Scientist: The surface this antibody Fv covers is mostly helical, mixing hydrophobic and charged side chains, with loop residues alongside. It belongs to a GST N-terminal domain-containing protein from Gammaproteobacteria.

The target is: MPTTENLALYHYNACPFCAMTRQALKHFKLNVEQRDIQRHRPYRQQLVKGGGRAQVPCLRIEHDNGRVEWLYESRDIIDYLRDVSRAAA

The starting binder is: VH: EVQLVQSGAEVKKPGSSVKVSCKASGYTFNSGDISWVRQAPGQGLEWMGEIMPIFDITYYAQKFQGRVTITADESTSTAYMELSSLRSEDTAVYYCARESGYAPLGLAYWGQGTLVTVSS VL: NFMLTQPHSVSESPGKTVTISCTRSSGSISSYPVQWYQQRPGSAPTTVIYRNDQRPSGVPDRFSGSIDSSSNSASLTISGLKTEDEADYYCQSSDSRRTSLVFGGGTKLTVL

The two are predicted to dock like this:
Amino acid sequence: MPTTENLALYHYNACPFCAMTRQALKHFKLNVEQRDIQRHRPYRQQLVKGGGRAQVPCLRIEHDNGRVEWLYESRDIIDYLRDVSRAAA
Amino acid sequence: EVQLVQSGAEVKKPGSSVKVSCKASGYTFNSGDISWVRQAPGQGLEWMGEIMPIFDITYYAQKFQGRVTITADESTSTAYMELSSLRSEDTAVYYCARESGYAPLGLAYWGQGTLVTVSS
Amino acid sequence: NFMLTQPHSVSESPGKTVTISCTRSSGSISSYPVQWYQQRPGSAPTTVIYRNDQRPSGVPDRFSGSIDSSSNSASLTISGLKTEDEADYYCQSSDSRRTSLVFGGGTKLTVL
Repeated sequence: MPTTENLALYHYNACPFCAMTRQALKHFKLNVEQRDIQRHRPYRQQLVKGGGRAQVPCLRIEHDNGRVEWLYESRDIIDYLRDVSRAAA
Repeated sequence: EVQLVQSGAEVKKPGSSVKVSCKASGYTFNSGDISWVRQAPGQGLEWMGEIMPIFDITYYAQKFQGRVTITADESTSTAYMELSSLRSEDTAVYYCARESGYAPLGLAYWGQGTLVTVSS
Repeated sequence: NFMLTQPHSVSESPGKTVTISCTRSSGSISSYPVQWYQQRPGSAPTTVIYRNDQRPSGVPDRFSGSIDSSSNSASLTISGLKTEDEADYYCQSSDSRRTSLVFGGGTKLTVL
């Protein structure tokens, strides 16, 4: 499976939309770091500070120019992951 | 092993709708995305849209936006494409097709095609 | 957002080699994988090349694919042409988010 080191998924296990997003990672065969905000409190702090709210799922995207984008909403995350899978060889 | 079997040919009047079915077998239905592609007589292939059944997410070609509806029913392993407000230029063979795991972004398996004729 | 342009027809004699081009109008040919489909009259298309240069099982090794970033194009090459290769050939690629799959206009291969 391709590795996408510029991406990190903020989530927790019991969140239904997070489960859908994790399932999308499997479906697209993407290896993205998963940061559980309930099991590791610093991840929750990163999410609030960077993204502005503790809402999950959220995909952290580090762009080539160093800009960090925080993408919320499972549908938008799934659309983004689909684009990543279509571009990666 | 993977099979996509489509509903039979249809003759329709202008202004009506058609709904073509595509029954899948030989794989887990939700593991594959399904595209619909049409081909007018003597013409090339034209992508209409696709569905990711696992998420119930659809994508439509801009040309067909507003006229095409793609759905899936996991319980019957069947995808559907409905095209409304039919015109004579919608006369074509309509294919469903599926990506394979080894060729993502490619349509590895194709249905037999369904001829839809729109005439008065 | 983009077009794939193929020659309308090509012809060549049995045993010879033919190359069918597929030129992308915008965006890089190398950013998204290119597929090639063969379609015989009255039949559904079948894949002869996927991911630019890979052959599905059962496709003879005389079928090959390549891409060329300098001309922004893909090529299907068929060597040792046989009369059974006479068909329509389509290239296909995609682009960014919410993308459609885009087919080339198709090329009729005649084996004379």

Colleague: Every structure and effect on binding here comes from a prediction model, so each is presumably a reasonable guess, but none is measured. Binder residues carry HC or LC for heavy or light chain, numbered sequentially along each. The parent is the best design so far.

Scientist: The first candidate changes HC aspartate 33 to threonine, HC glycine 101 to leucine, HC proline 104 to serine and LC tyrosine 32 to arginine. What happens?

Colleague: It is predicted to be very harmful. In the parent, HC Asp33 hydrogen-bonds to target His27, and LC Tyr32 rests against target Arg86 and Ala87; the other two make little contact. The candidate has no reliable pose, so its contacts are unknown, and no single mutation can be blamed.

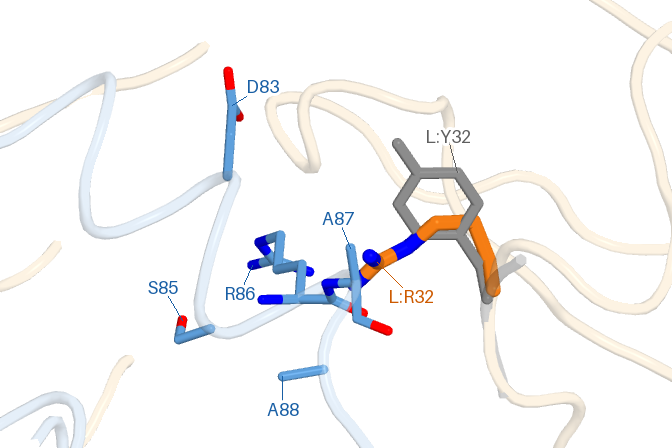
LC tyrosine 32 to arginine, with the old side chain gray, the new one orange, and target Asp83, Arg86 and Ala87 blue. These views use one predicted model apiece and draw its polar contacts as dashes; the text follows the consensus of the predictions, so the two can differ.

Scientist: What about HC methionine 52 to valine, HC tyrosine 59 to isoleucine, LC threonine 99 to isoleucine and LC leucine 101 to glycine?

Colleague: The predicted effect is strongly negative, leaving the placement uncertain. In CDR-H2, HC Met52 lies against target Phe28 and Arg82, while HC Tyr59 hydrogen-bonds to target Asp79. Valine is shorter and isoleucine has no hydroxyl, which may matter, though the LC mutations at the fringe could contribute too.

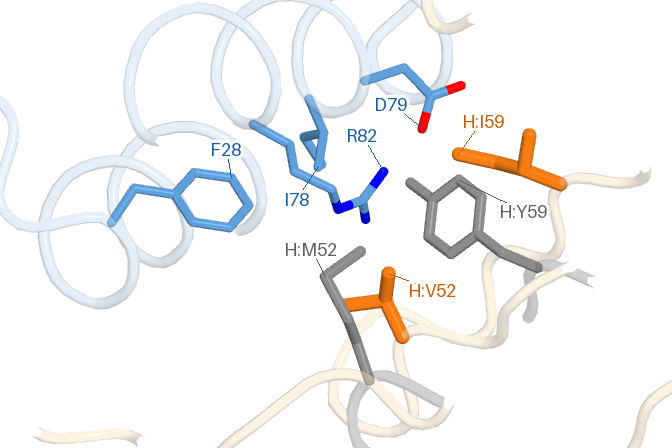
HC methionine 52 to valine and HC tyrosine 59 to isoleucine, with target Phe28, Ile78, Asp79 and Arg82.

Scientist: And HC glutamate 99 to tyrosine, in CDR-H3?

Colleague: That is predicted to be helpful, and it becomes the parent. The glutamate only grazes target Arg86, and the tyrosine has no consistent contact here, so direct contacts don't explain the gain. Elsewhere, HC Tyr59 gains packing against target Asp79, and HC Pro104 against target Ser85. Perhaps the ring helps seat the loops.

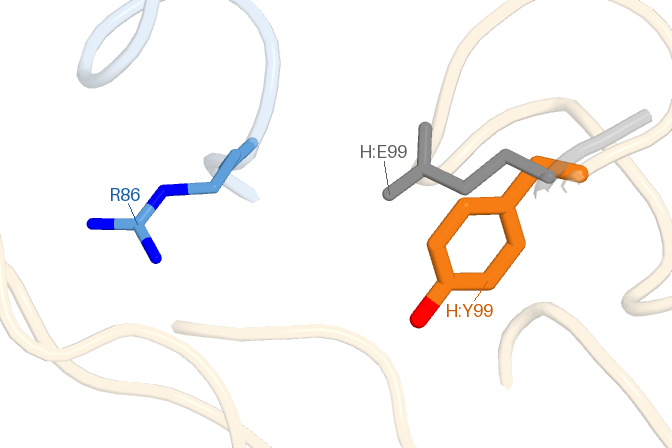
HC glutamate 99 to tyrosine, with target Arg86.

Scientist: Suppose we change HC asparagine 30 to tyrosine, HC isoleucine 54 to histidine, LC tyrosine 32 to leucine and LC aspartate 95 to glutamine.

Colleague: Together they are predicted to destabilize the complex severely, and no dependable arrangement emerges. The parent's HC Ile54 leans on target Gln23 and His27, and LC Tyr32 on target Arg86 and Ala87. Disturbing both patches could be the cause, since the other two positions hardly engage the target.

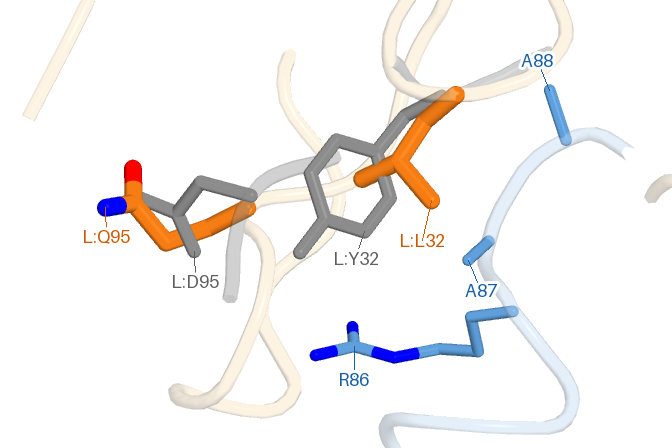
LC tyrosine 32 to leucine and LC aspartate 95 to glutamine, with target Arg86, Ala87 and Ala88.

Scientist: How does HC aspartate 33 to alanine fare, in CDR-H1?

Colleague: Its predicted effect is strongly negative. Alanine cannot make the aspartate's side-chain hydrogen bond to target His27, and the binder is no longer placed with confidence. As a lone mutation, it suggests that this small polar contact is an anchor.

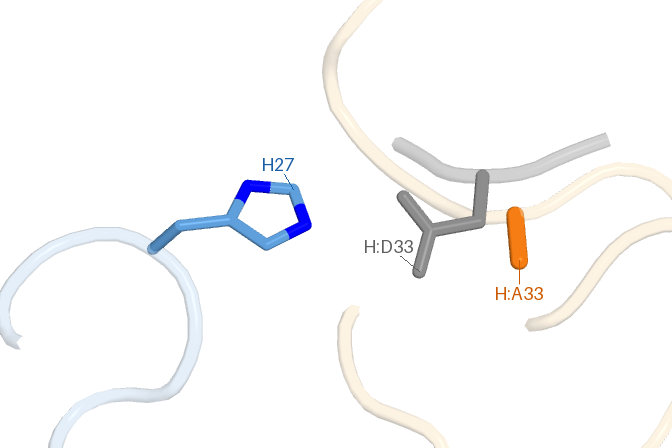
HC aspartate 33 to alanine, with target His27.

Scientist: And HC aspartate 33 to leucine?

Colleague: It is also predicted to be very harmful, with no trustworthy pose. Leucine is closer to aspartate in shape but offers target His27 no hydrogen-bonding partner. Taken with alanine, this implies that filling the space cannot replace the carboxylate.

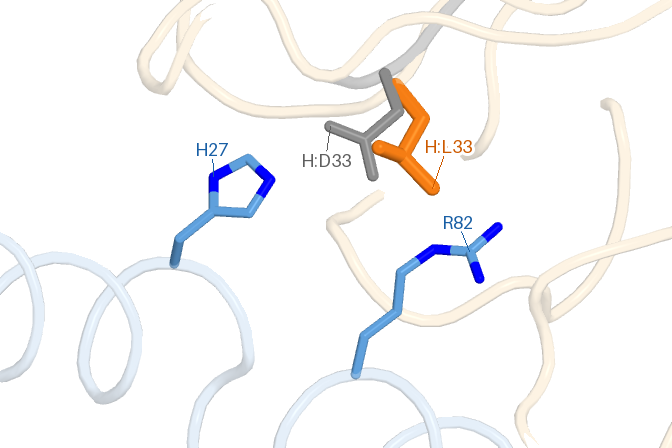
HC aspartate 33 to leucine, with target His27 and Arg82.

Scientist: Take HC asparagine 30 to glutamine, HC phenylalanine 55 to methionine, HC tyrosine 102 to phenylalanine and LC tyrosine 32 to valine.

Colleague: That candidate is predicted to destabilize the complex greatly. Three aromatic contacts are altered at once: HC Phe55 on target Met20, Gln23, Ala24 and His27, HC Tyr102 on target Phe28, and LC Tyr32 on target Arg86 and Ala87. The new contacts are unresolved, but methionine and valine may be poor substitutes for flat rings.

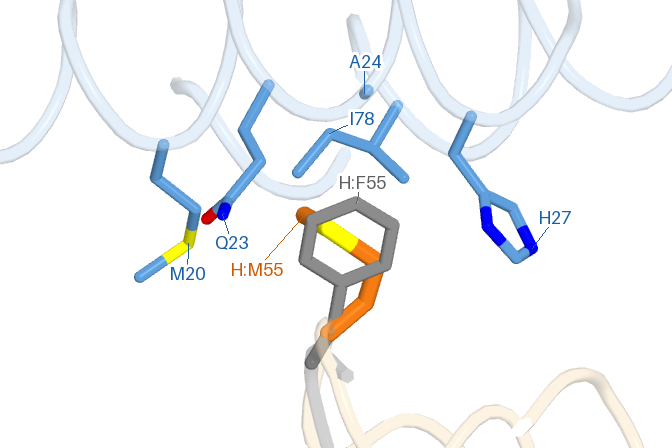
HC phenylalanine 55 to methionine, with target Met20, Gln23, Ala24, His27 and Ile78.

Scientist: What does LC serine 94 to arginine do, in CDR-L3?

Colleague: The predicted effect is large and negative. The serine just brushes target Arg86, and with arginine there is no credible pose. A long, positive side chain might crowd that spot and repel the target's arginine.

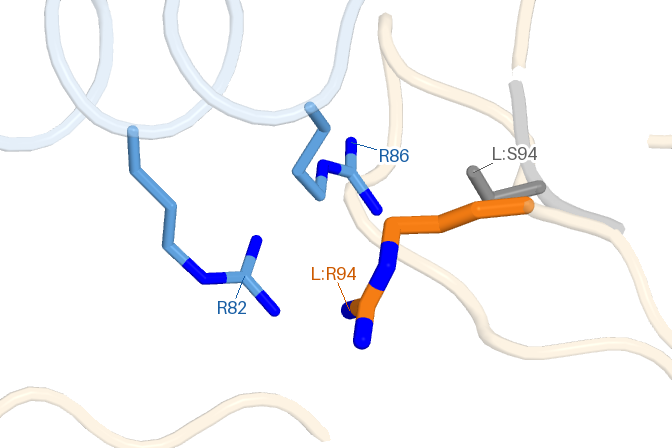
LC serine 94 to arginine, with target Arg82 and Arg86.

Scientist: How about HC methionine 52 to glutamate, HC leucine 105 to arginine, LC serine 31 to tryptophan and LC serine 100 to aspartate?

Colleague: The set is predicted to be very harmful, and its geometry is uncertain. Glutamate puts a charge where HC Met52 meets target Phe28, and tryptophan adds bulk where LC Ser31 shares a backbone hydrogen bond with target Ala88. Either could hurt, as could the new charges at the other two positions, which lack steady contacts in the parent.

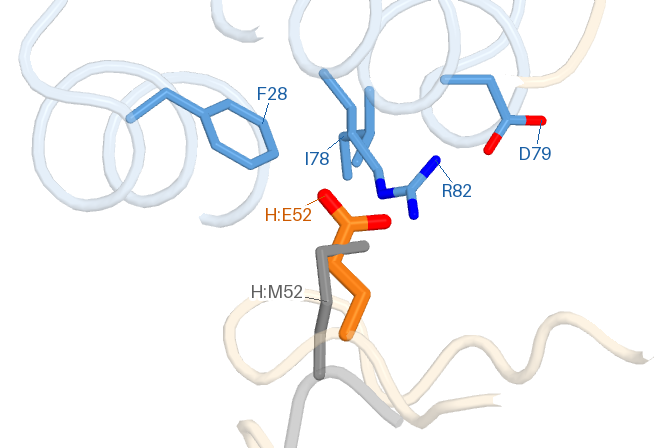
HC methionine 52 to glutamate, with target Phe28, Ile78, Asp79 and Arg82.

Scientist: What comes of HC phenylalanine 55 to serine, in CDR-H2?

Colleague: By itself, it is predicted to destabilize the complex sharply. The ring covers target Met20, Gln23, Ala24 and His27 along one helix face. Small, polar serine probably leaves that surface uncovered, and the binder finds no convincing position.

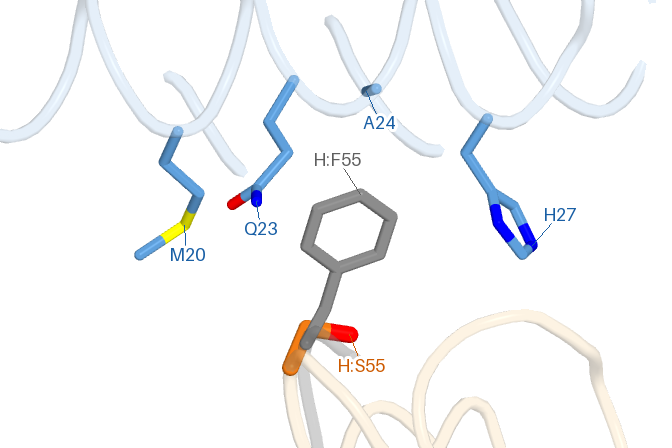
HC phenylalanine 55 to serine, with target Met20, Gln23, Ala24 and His27.

Scientist: And LC tyrosine 32 to serine, in CDR-L1?

Colleague: A strongly negative effect is predicted, without a reliable pose. Serine presumably cannot reproduce the ring's broad contact with target Arg86 and Ala87. That fits the candidates carrying arginine, leucine or valine here, although only this one isolates the position.

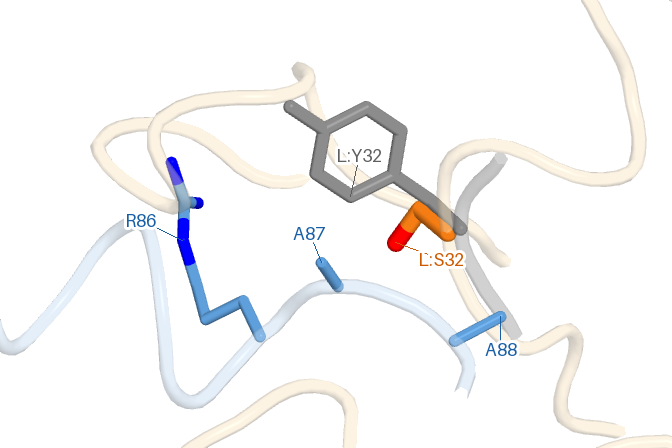
LC tyrosine 32 to serine, with target Arg86, Ala87 and Ala88.

Scientist: What if we change HC glutamate 50 to tyrosine, in CDR-H2?

Colleague: That is predicted to be highly harmful. The glutamate forms a salt bridge with target Arg82, while the candidate cannot be placed with any certainty. Tyrosine removes the complementary charge and adds bulk, and either might be responsible.

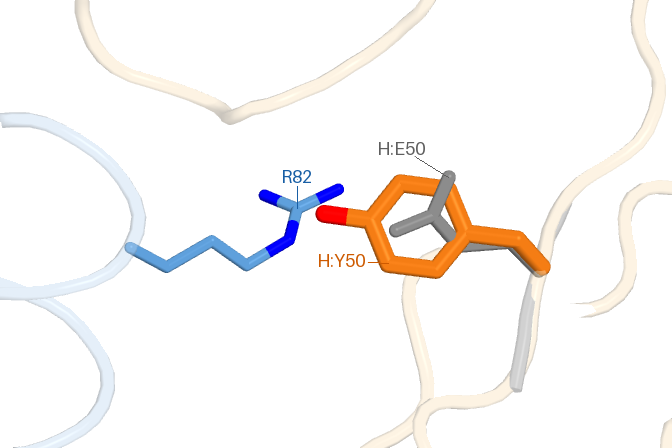
HC glutamate 50 to tyrosine, with target Arg82.

Scientist: What about LC arginine 98 to serine, in CDR-L3?

Colleague: The mutation is predicted to destabilize the complex greatly, leaving no clear binding mode. In the parent, this arginine lies against target Asp79 and forms a salt bridge with it. Serine is probably too short, and lacks the charge to pair with that acid.

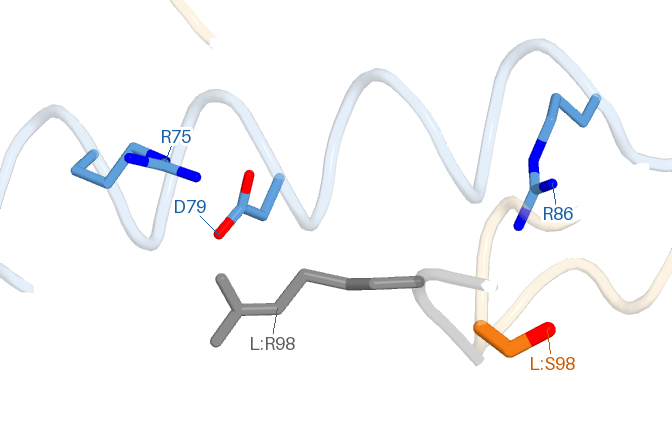
LC arginine 98 to serine, with target Arg75, Asp79 and Arg86.

Scientist: And next door, LC arginine 97 to tryptophan?

Colleague: The predicted effect is positive, so this candidate becomes the parent. The arginine, salt-bridged to target Asp83 in the starting design, by now only skims it. Tryptophan makes no lasting target contact, so the contacts leave the improvement unexplained.

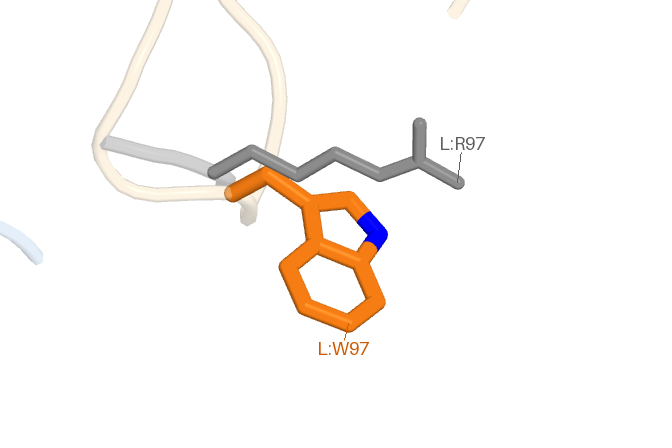
LC arginine 97 to tryptophan, with no target residue close enough to be drawn.

Scientist: Consider HC glycine 101 to proline, HC proline 104 to serine, LC proline 33 to alanine and LC tryptophan 97 back to arginine.

Colleague: They are predicted to stabilize the complex, and all four carry forward. HC Pro101 makes a backbone hydrogen bond to target Lys29, which glycine only grazes. LC Ala33 trades proline's packing against target Ala88 for a backbone-to-backbone hydrogen bond with target Arg86, plausibly because alanine has the amide hydrogen that proline lacks. LC Arg51 gains a hydrogen bond to the backbone of target Ala87, while LC Tyr32 loses its packing there. HC Ser104 and LC Arg97 have no consistent contact. No one mutation can take the credit.

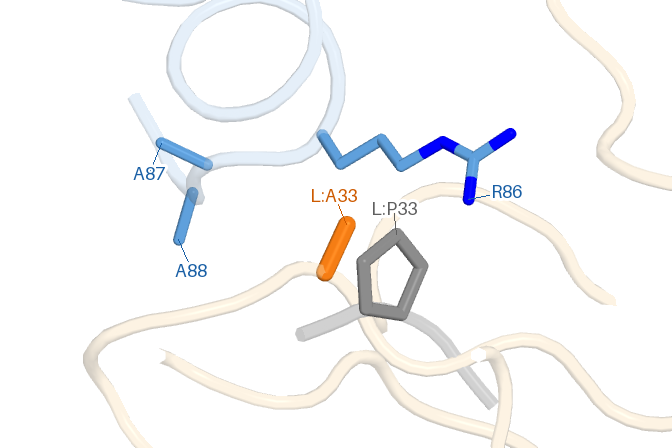
LC proline 33 to alanine, with target Arg86, Ala87 and Ala88.

Scientist: What follows from HC aspartate 33 to alanine, HC methionine 52 to phenylalanine, HC tyrosine 102 to lysine and LC alanine 33 to serine?

Colleague: The combination is predicted to be very harmful, with no dependable pose. Losing the hydrogen bond from HC Asp33 to target His27 may be enough, given that mutation's result alone. The effects of the others, including a rigid ring where HC Met52 meets target Phe28 and Arg82, cannot be separated.

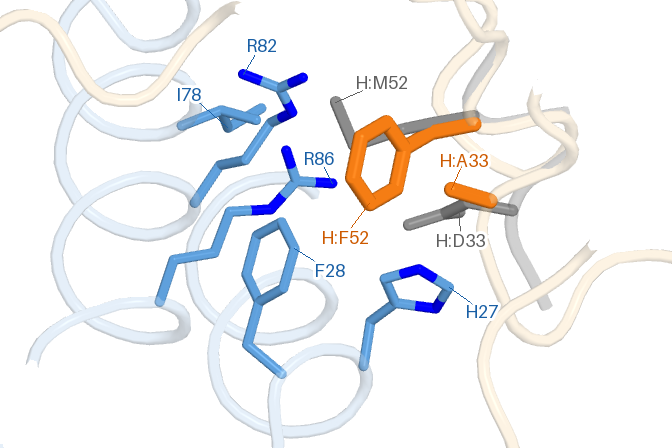
HC methionine 52 to phenylalanine and HC aspartate 33 to alanine, with target His27, Phe28 and Arg82.

Scientist: And LC threonine 99 to isoleucine on its own, in CDR-L3?

Colleague: The predicted effect is strongly negative, and the parent stays. The threonine makes only glancing contact with target Arg82, and the candidate's placement is unresolved. So slight a contact doesn't account for so large a loss.

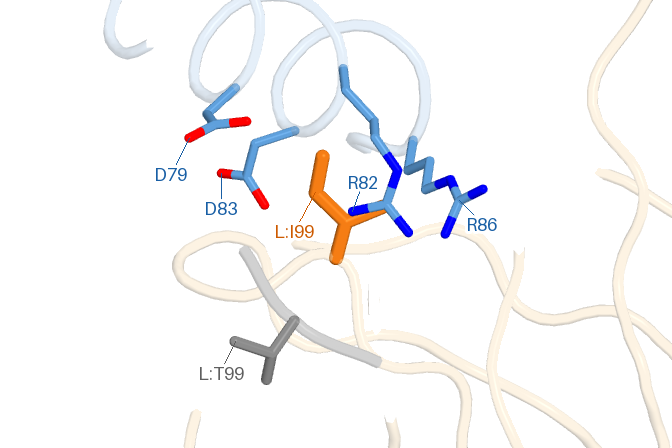
LC threonine 99 to isoleucine, with target Asp79, Arg82, Asp83 and Arg86.

Scientist: Which design comes out best overall?

Colleague: The predictions favor this one: VH: EVQLVQSGAEVKKPGSSVKVSCKASGYTFNSGDISWVRQAPGQGLEWMGEIMPIFDITYYAQKFQGRVTITADESTSTAYMELSSLRSEDTAVYYCARYSPYASLGLAYWGQGTLVTVSS VL: NFMLTQPHSVSESPGKTVTISCTRSSGSISSYAVQWYQQRPGSAPTTVIYRNDQRPSGVPDRFSGSIDSSSNSASLTISGLKTEDEADYYCQSSDSRRTSLVFGGGTKLTVL

It differs from the start by HC glutamate 99 to tyrosine, HC glycine 101 to proline, HC proline 104 to serine and LC proline 33 to alanine. Together these are predicted to be very helpful, though confidence in the modelled interface is only moderate. In this design, HC Tyr99 both touches and hydrogen-bonds to target Arg86.

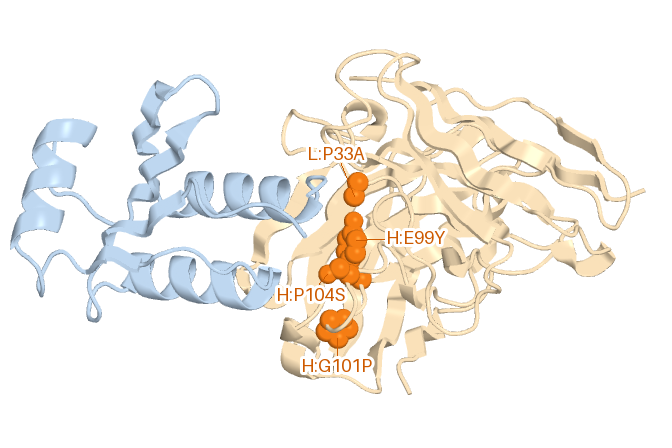
The whole final complex, with the target pale blue, the binder pale orange, and side chains that differ from the start as orange spheres.

Scientist: So what does this target want from a binder?

Colleague: On one helix, the predictions favor an aromatic ring at HC 55 over target Met20, Gln23, Ala24 and His27, and aspartate at HC 33 to hydrogen-bond with that histidine. On the charged helix, they favor glutamate at HC 50, pairing with target Arg82 and Arg86, and tyrosines at HC 99 and LC 32 against target Arg86. Arginine is preferred at LC 98, although its salt bridge to target Asp79 is not among the final design's main contacts.

Support for HC Met52, HC Ile54 and HC Tyr59, and for the backbone bonds from HC Pro101 and LC Ala33, is less direct because those positions change only in groups.

The predictions argue against shrinking the rings at HC 55 or LC 32, removing the acids at HC 33 or HC 50, and placing arginine at LC 94 or isoleucine at LC 99. Even a residue that hardly meets the target may not be free to change.